# Editing a nanobody against a DUF5666 domain

The starting design is a nanobody modelled against the DUF5666 domain-containing protein from Candidatus Kaiserbacteria, with its CDR loops and part of its framework wrapped around an aromatic stretch of the target.

Target sequence: MREIHIANNGLMLLRGATVVSNSFGVIRVSMKWGFADFTWQIHTAPGTKFFTSKGEKETVEDIAAGDTVTVTGMLTGNGEEPTIVAEFVSEK

Starting design: QVQLQESGGGLVQAGGSLRLSCAASGYTGILSVMGWYRQAPGKEREFVAAINILGFTNYADSVKGRFTISRDNAKNTVYLQMNSLKPEDTAVYYCAANLSPNSDKVYWGQGTQVTVSS

This is the structural model for those sequences.
Amino acid sequence: MREIHIANNGLMLLRGATVVSNSFGVIRVSMKWGFADFTWQIHTAPGTKFFTSKGEKETVEDIAAGDTVTVTGMLTGNGEEPTIVAEFVSEK
Amino acid sequence: QVQLQESGGGLVQAGGSLRLSCAASGYTGILSVMGWYRQAPGKEREFVAAINILGFTNYADSVKGRFTISRDNAKNTVYLQMNSLKPEDTAVYYCAANLSPNSDKVYWGQGTQVTVSS
Repeated sequence: MREIHIANNGLMLLRGATVVSNSFGVIRVSMKWGFADFTWQIHTAPGTKFFTSKGEKETVEDIAAGDTVTVTGMLTGNGEEPTIVAEFVSEK
Repeated sequence: QVQLQESGGGLVQAGGSLRLSCAASGYTGILSVMGWYRQAPGKEREFVAAINILGFTNYADSVKGRFTISRDNAKNTVYLQMNSLKPEDTAVYYCAANLSPNSDKVYWGQGTQVTVSS
């Protein structure tokens, strides 16, 4: 199921986003928002946790183009491609 | 309920500019996403541009660099600035909106004609 939730403090949940690319830990995802798709930059940090669809730990290198992910993190910056500093990235 | 009204269409020569507006009424909140589609004779309706409540934008490749979408959240109004118009941009332009990011319900305007002459 696809969901977007935004807290007042900028905490974001993107459920069901499609990975477009993963360049050295900067992950770009496409996510439908109403009738249109928007691209989000997902910045990862040493504290970012990655999980498989079964809840097992994995790493940033395991995230590949075409994967469906859920991202939780803080929205930062403005402009054409919004950025989330990820706390969690879970596959499927 | 939610009604969308486009304006600003017309006839313009190639290379010219037009600005479309779309005002929403019948809704007291801020529309989560607003945007534009277009339909030329004999073609299917195609996506042009969208802007969400956070100000993020997306453009069809055919209009990138020439069209700019913007919005006034207080007025629930979206604008499309169309520059460097080409005959291929000739179409009826439709305003579209969703109430929330998770909604499947799309509200449509009645359309405004844009005609670009050679």

Everything said here about structures and binding comes from computational prediction, and none of it is measured. Numbering is sequential along each chain and follows no antibody scheme.

The binder's Val33, Tyr37, Ala50, Ala96 and Val106 surround target Phe35. Binder Ser32 hydrogen-bonds to target Trp33, while CDR2 lies across that tryptophan and target Phe38. In CDR3, Asn98, Pro101 and Asn102 hydrogen-bond to the target backbone at Phe35, Gly34 and Ile4, respectively. This is our first working design, the best so far, against which a mutant is judged.

## Ile53Tyr

What happens with Ile53Tyr is that predicted binding stays put. Both side chains rest against target Trp33 from CDR2, so the aromatic ring finds no new partner. The working design keeps isoleucine.

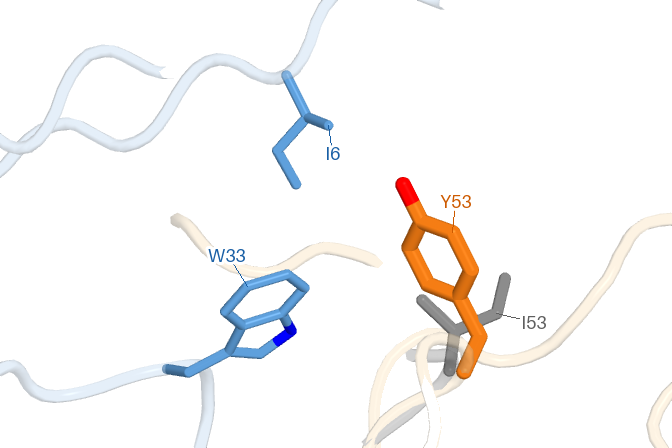
Ile53Tyr near target Ile6 and Trp33, with the old side chain gray, the new one orange and target residues blue. In every panel, a dashed line is a polar contact in that particular model; the text counts only contacts that most of the models share.

## Phe56Tyr, Ser100Phe and Asp104Ile

Carrying Phe56Tyr, Ser100Phe and Asp104Ile, the binder is predicted to bind far worse. In CDR2, Phe56 touches target Phe38, Trp40 and Pro82, whereas tyrosine leaves both aromatics and lies against target Glu81 and Pro82. The two CDR3 positions only graze the target beforehand, and their greasy replacements find no lasting contact. Any of these edits could be responsible, and all are dropped.

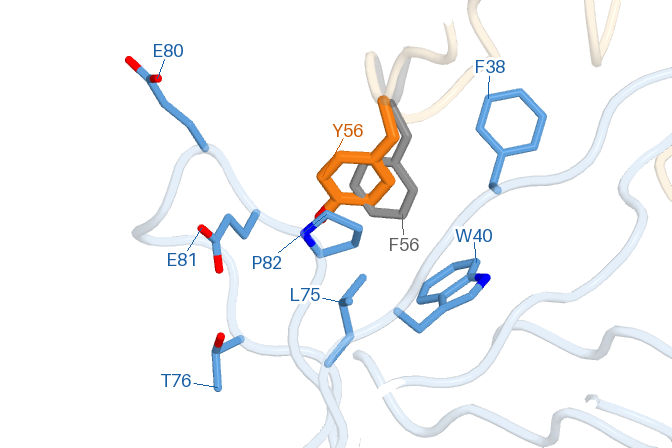
Phe56Tyr with target Phe38, Trp40, Glu81 and Pro82.

## Ile53Met, Asn102Arg and Val106Trp

Together, Ile53Met, Asn102Arg and Val106Trp appear to impair predicted binding severely. The mutant has no reliable docked arrangement to inspect. The original residues touch target Trp33, Ile4 and Phe35, respectively, and longer or bulkier replacements may not fit there. None is kept.

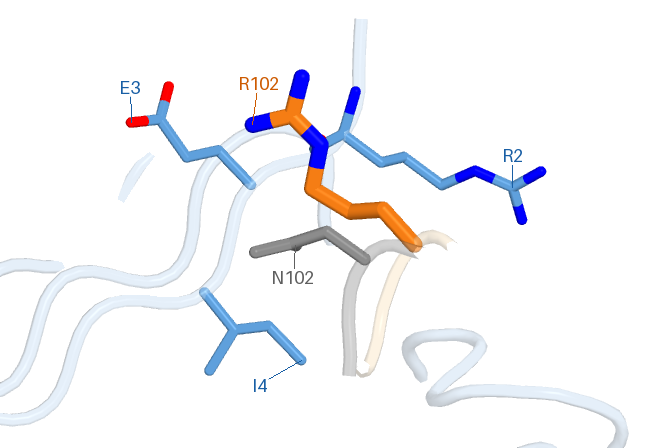
Asn102Arg with target Arg2, Glu3 and Ile4.

## Asn58Thr

Asn58Thr is likely, by prediction, beneficial for binding. At this CDR2 position, threonine keeps asparagine's hydrogen bond to the backbone of target Asp37 and its contact with target Phe38. Elsewhere, binder Phe47 reaches target Phe35, and binder Phe56 reaches target Leu75 and Gly79. The compact, branched side chain may let this face settle closer. Thr58 joins the working design.

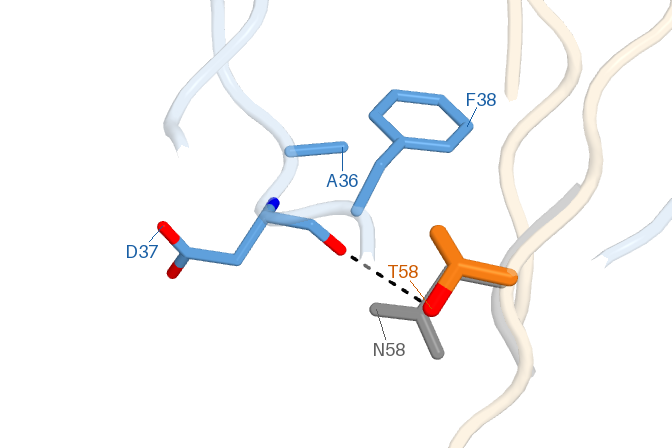
Asn58Thr with target Ala36, Asp37 and Phe38.

## Ser32Arg, Asn102Ser and Val106Leu

With Ser32Arg, Asn102Ser and Val106Leu in place, predicted binding falls sharply. Arg32 in CDR1 loses serine's hydrogen bonds to target Trp33, and Ser102 loses the bond to target Ile4, although Leu106 still touches target Phe35. New CDR2 hydrogen bonds to target Gly79 and Glu80 evidently don't compensate. The lost polar anchors are plausible culprits, and the mutant is discarded.

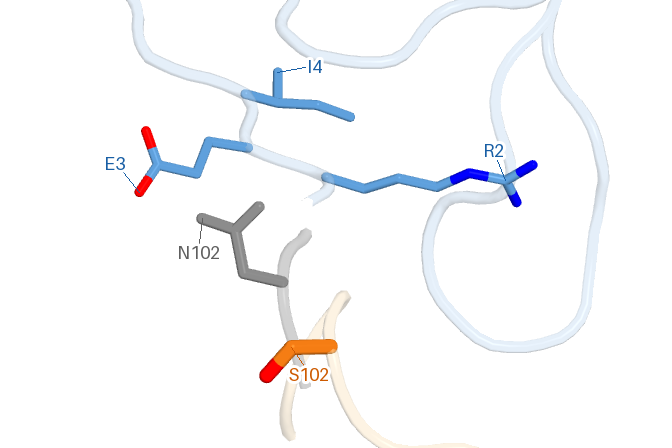
Asn102Ser with target Arg2, Glu3 and Ile4.

## Val33Asn

Let's talk about Val33Asn. It doesn't change predicted binding. Like valine, this CDR1 asparagine sits against target Trp33 and Phe35, and it adds a hydrogen bond to the tryptophan's backbone. The cost of stripping water from an amide may cancel that gain. Valine stays.

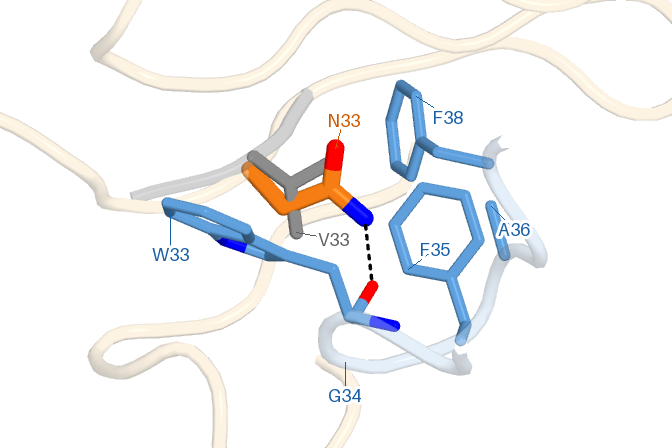
Val33Asn with target Trp33, Gly34, Phe35 and Phe38.

## Pro101Ser

With Pro101Ser, predicted binding goes down. Proline lies against target Ile4 and Trp33 and makes backbone hydrogen bonds with target Arg2 and Gly34, while serine holds no steady contact. Binder Ser32 also loses its bonds to target Trp33. Proline probably supplies both a nonpolar surface and a stiff CDR3 backbone, and it is retained.

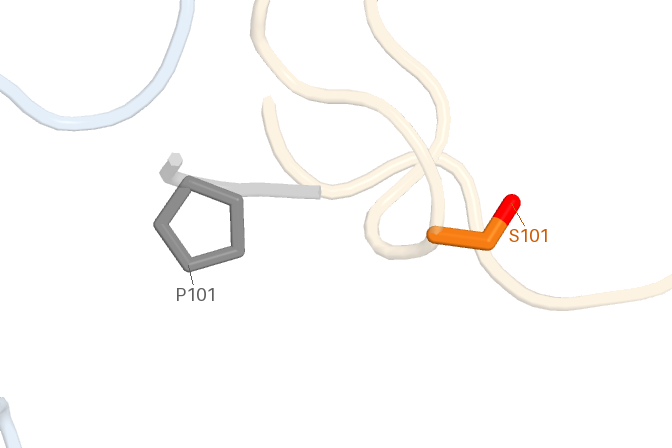
Pro101Ser, with the old binder laid onto the new pose and no target residue close enough to draw.

## Ser100Thr

Carrying Ser100Thr, the binder is expected to bind like the working design. Either residue only brushes target Gly34, so the extra methyl group seems to have little to act on. The edit is not adopted.

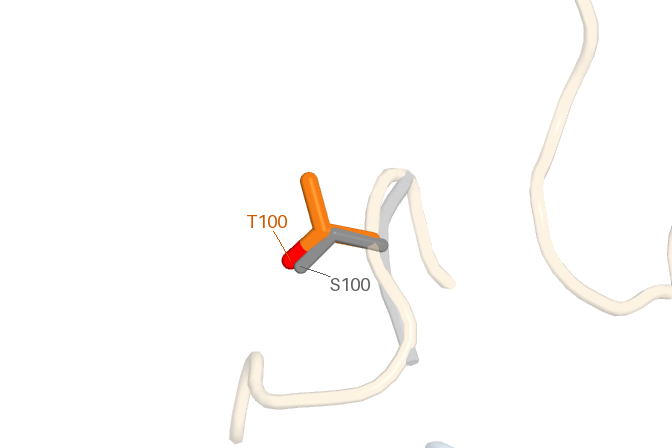
Ser100Thr, with no target residue close enough to draw.

## Asn102Asp

Asn102Asp appears to impair predicted binding. The hydrogen bond to the backbone of target Ile4 gives way to one between the binder's backbone and target Arg2. Aspartate has nearly asparagine's shape, but its charged side chain cannot donate a hydrogen bond, which may be what matters here. Asn102 stays.

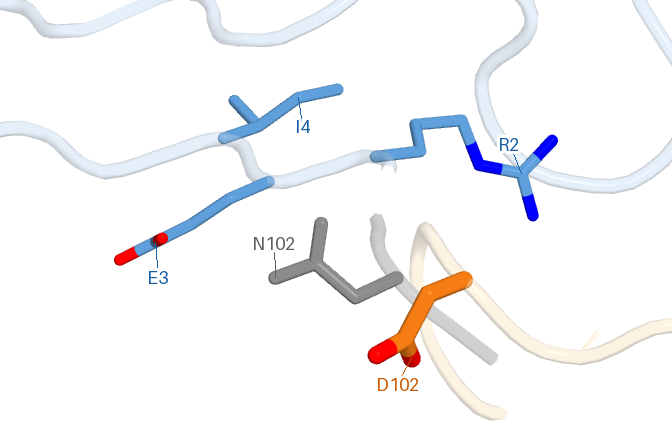
Asn102Asp with target Arg2, Glu3 and Ile4.

## Val33Asn, Phe56Ser and Thr57Ile

The combination of Val33Asn, Phe56Ser and Thr57Ile is predicted to be beneficial relative to the working design. Asn33 again bonds to the backbone of target Trp33 and now touches target Phe38 too. Ser56 covers less surface than phenylalanine but hydrogen-bonds to target Trp40. Ile57 keeps the backbone bond with target Gly79 and adds packing against that glycine and target Glu80. Binder Tyr37 also gains a bond to the backbone of target Phe35.

Val33Asn alone is neutral, so the CDR2 edits probably contribute, though their shares can't be separated. All three enter the working design.

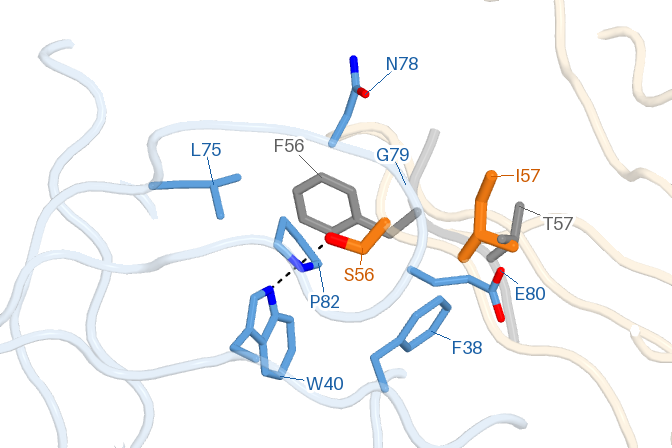
Phe56Ser and Thr57Ile with target Phe38, Trp40, Gly79 and Glu80.

## Ala50Gly, Ile51Leu and Ala96Leu

With Ala50Gly, Ile51Leu and Ala96Leu in place, modelled binding drops steeply. Removing the methyl at position 50 leaves little contact with target Phe35 and Phe38. Position 51 stays marginal, and Leu96 still meets target Phe35 but needs more room. Binder Ser32 and Ser56 lose side-chain hydrogen bonds to target Trp33 and Trp40. Reshaping the pocket may shift the whole fit, and none of the edits is kept.

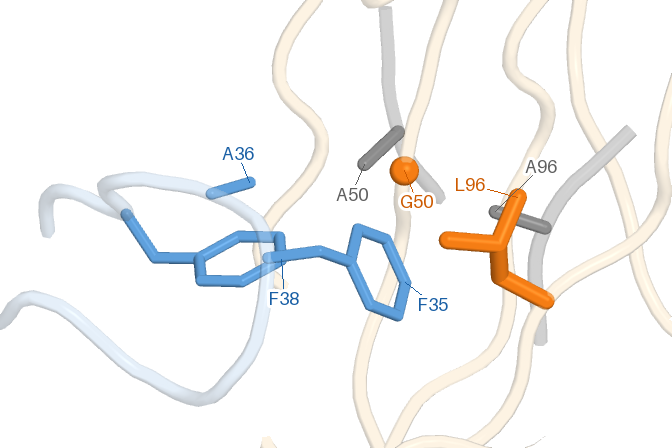
Ala50Gly and Ala96Leu with target Phe35, Ala36 and Phe38.

## Met34Tyr

Now consider Met34Tyr. It hurts predicted binding, although both CDR1 residues hardly reach target Phe35. Binder Phe47 and Ala50 lose that phenylalanine, while CDR2 gains bonds to target Glu80. This position usually points into a nanobody's core, so the larger ring may disturb the binding surface from beneath. Methionine stays.

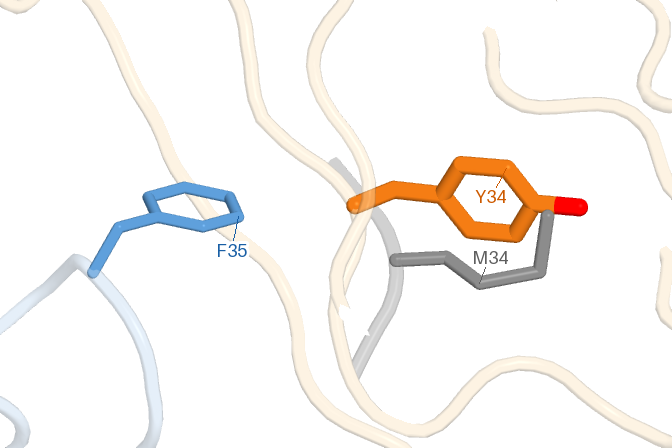
Met34Tyr with target Phe35.

## Asn52His, Ser56Gly and Pro101Gly

What happens with Asn52His, Ser56Gly and Pro101Gly is that predicted binding plunges, leaving no trustworthy model of the complex. The edits alter a residue touching target Trp33 and Phe38, remove the hydroxyl bonded to target Trp40, and replace the proline on target Ile4 and Trp33. The glycines could also loosen both loops. The mutant is set aside.

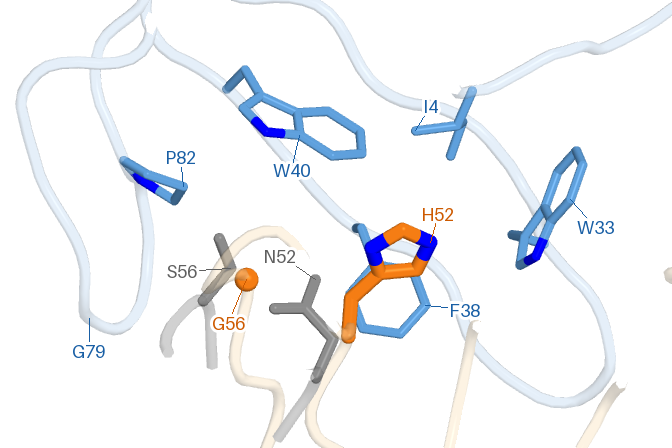
Asn52His and Ser56Gly with target Trp33, Phe38 and Trp40.

## Ala50Pro, Ile57Thr and Ala97Gly

Carrying Ala50Pro, Ile57Thr and Ala97Gly, the binder is computed to bind much worse. Pro50 keeps alanine's partners and adds target Ala36, but Thr57 loses its hold on target Gly79 and Glu80. Position 97 remains peripheral. Binder Tyr37 loses its bond to target Phe35, and binder Phe47 lets go of target Phe35 and Ala36. Proline and glycine may unsettle the supporting strands. All three edits are dropped.

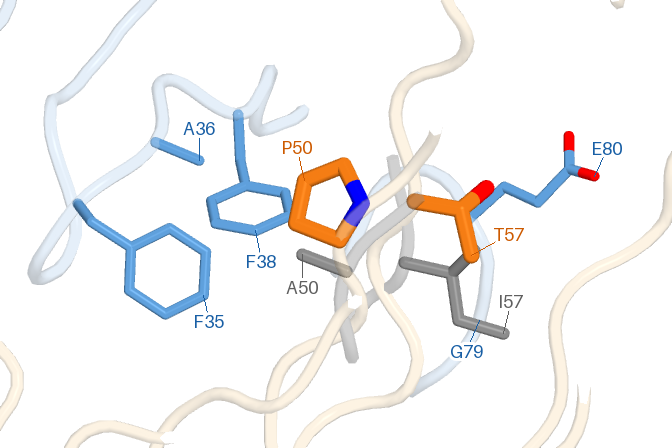
Ala50Pro and Ile57Thr with target Phe35, Ala36, Gly79 and Glu80.

## Asn102Asp on the updated design

Asn102Asp appears to weaken predicted binding in this background too. The bond to the backbone of target Ile4 disappears, and aspartate only skims target Arg2. The nearby positive charge seems no substitute for the amide's hydrogen bond, so Asn102 remains.

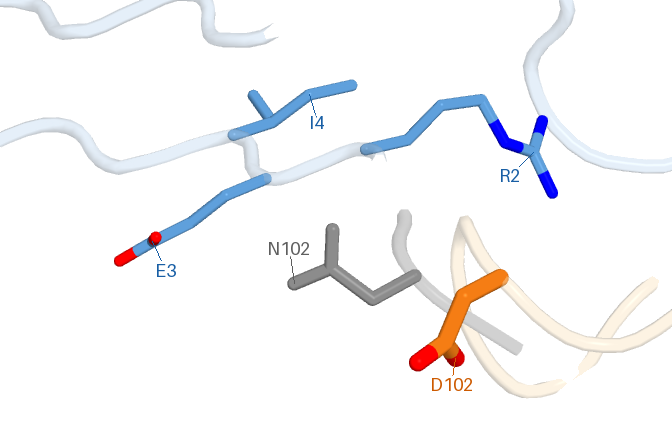
Asn102Asp with target Arg2, Glu3 and Ile4.

## Ile53Tyr on the updated design

Ile53Tyr is likely, in the prediction, beneficial for binding this time. Tyrosine rests on target Trp33 just as isoleucine does, and binder Ala50 loses contact with target Phe38, so the contacts don't explain the gain. Since the same edit is neutral in the starting design, its value seems to depend on the intervening edits. Tyr53 joins the working design.

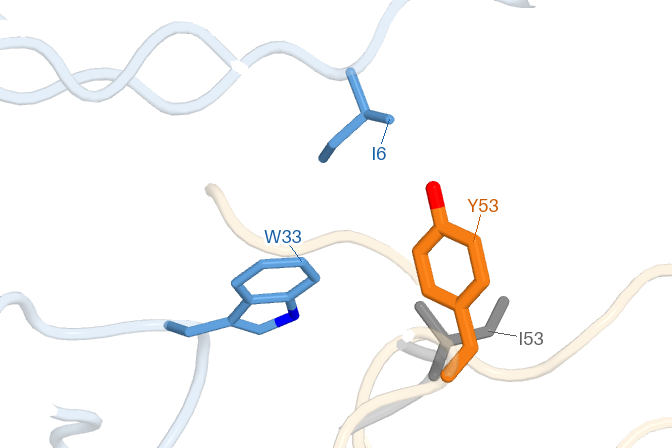
Ile53Tyr with target Ile6 and Trp33.

## Thr58Val

With Thr58Val in place, predicted binding stays level. Valine loses the hydrogen bond and packing with target Asp37 but still touches target Phe38. Since valine and threonine are similarly shaped, and both threonine and asparagine can make that bond, threonine's earlier advantage probably comes from its branched shape. Thr58 stays.

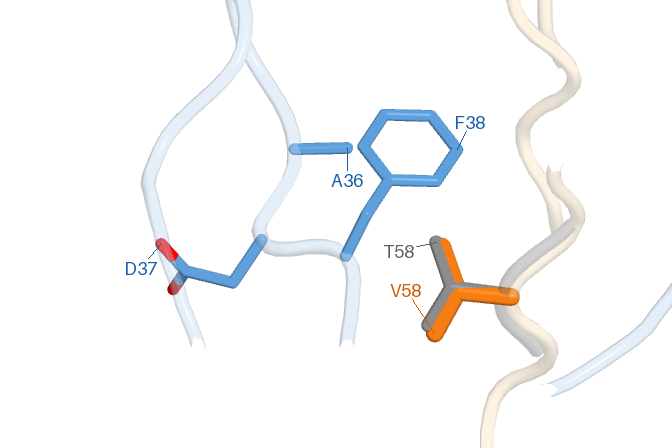
Thr58Val with target Ala36, Asp37 and Phe38.

## Asn52Lys

Let's talk about Asn52Lys. It badly hurts predicted binding, and no dependable pose emerges. Asparagine fits against target Trp33 and Phe38, where a long, charged side chain may be hard to accommodate away from water. Asn52 is retained.

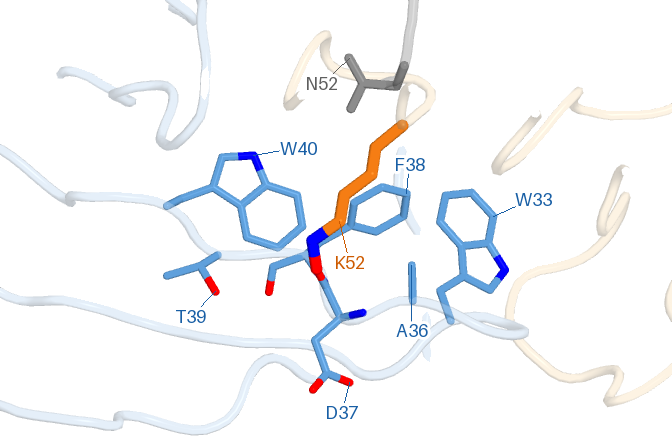
Asn52Lys with target Trp33, Asp37, Phe38 and Trp40.

## Leu54Gln, Asn98Leu and Asn102His

With Leu54Gln, Asn98Leu and Asn102His, predicted binding goes far down, and the binder cannot be placed with confidence. Leu54 occupies a nonpolar patch of target Ile6, Met12, Trp33 and Leu75, which should suit glutamine poorly. Leucine at 98 cannot make asparagine's side-chain bond to the backbone of target Phe35, and histidine may not reproduce the bond to target Ile4. The blame can't be divided, and none is kept.

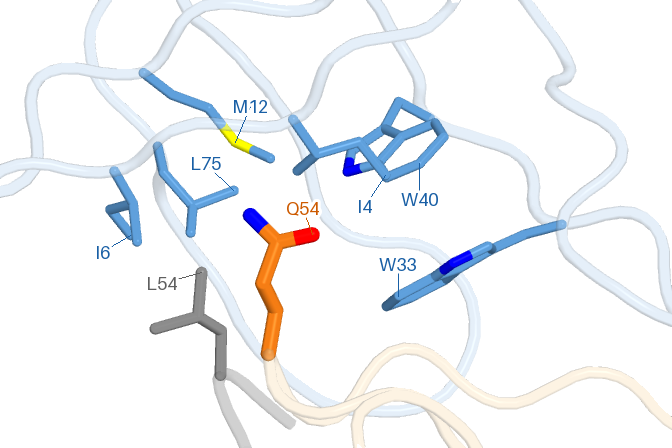
Leu54Gln with target Ile6, Met12, Trp33 and Leu75.

## The resulting design

The best design overall carries Val33Asn, Ile53Tyr, Phe56Ser, Thr57Ile and Asn58Thr. It is predicted to bind far better than the starting design, with a confidently modelled interface.

Final design: QVQLQESGGGLVQAGGSLRLSCAASGYTGILSNMGWYRQAPGKEREFVAAINYLGSITYADSVKGRFTISRDNAKNTVYLQMNSLKPEDTAVYYCAANLSPNSDKVYWGQGTQVTVSS

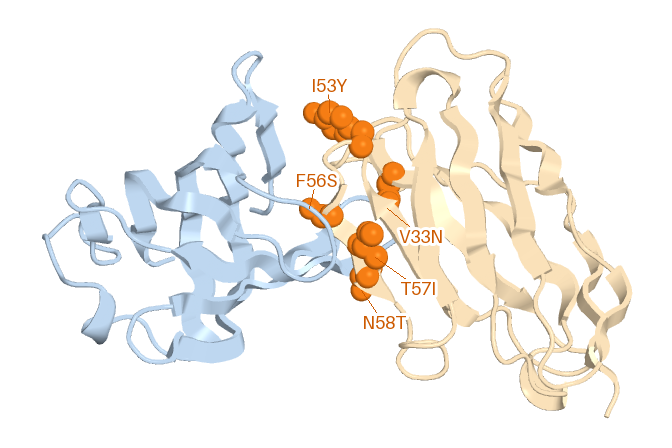
The whole final complex, with the target pale blue, the binder pale orange and side chains that differ from the start as orange spheres.

## What this target wants from a binder

The predictions favor a close fit around target Trp33, Phe35 and Phe38. Binder Tyr37, Phe47, Ala50, Ala96 and Val106 enclose target Phe35 with aromatic and small nonpolar side chains. Against target Trp33, the favored set is a compact, neutral Asn52, an aromatic Tyr53 in the final background, and a hydrophobic Leu54 that extends to target Ile6, Met12 and Leu75.

Small polar binder residues supply the hydrogen bonds: Ser32 and Asn33 to target Trp33, Ser56 to target Trp40, Asn98 to target Phe35 and Asn102 to target Ile4. Binder Pro101 appears to brace CDR3, Ile57 lies along target Gly79 and Glu80, and position 58 favors a small branched residue, with or without a hydroxyl. Ser56 and Ile57 are supported only as a package with Asn33.

On the binder, single edits argue against lysine at 52, aspartate at 102, serine at 101 and tyrosine at 34. Combined edits suggest, less firmly, avoiding changes of size in the pocket for target Phe35, new glycines or prolines around the interface, and greasy residues at peripheral CDR3 positions. The predictions favor keeping these anchors intact and refining CDR2 around them.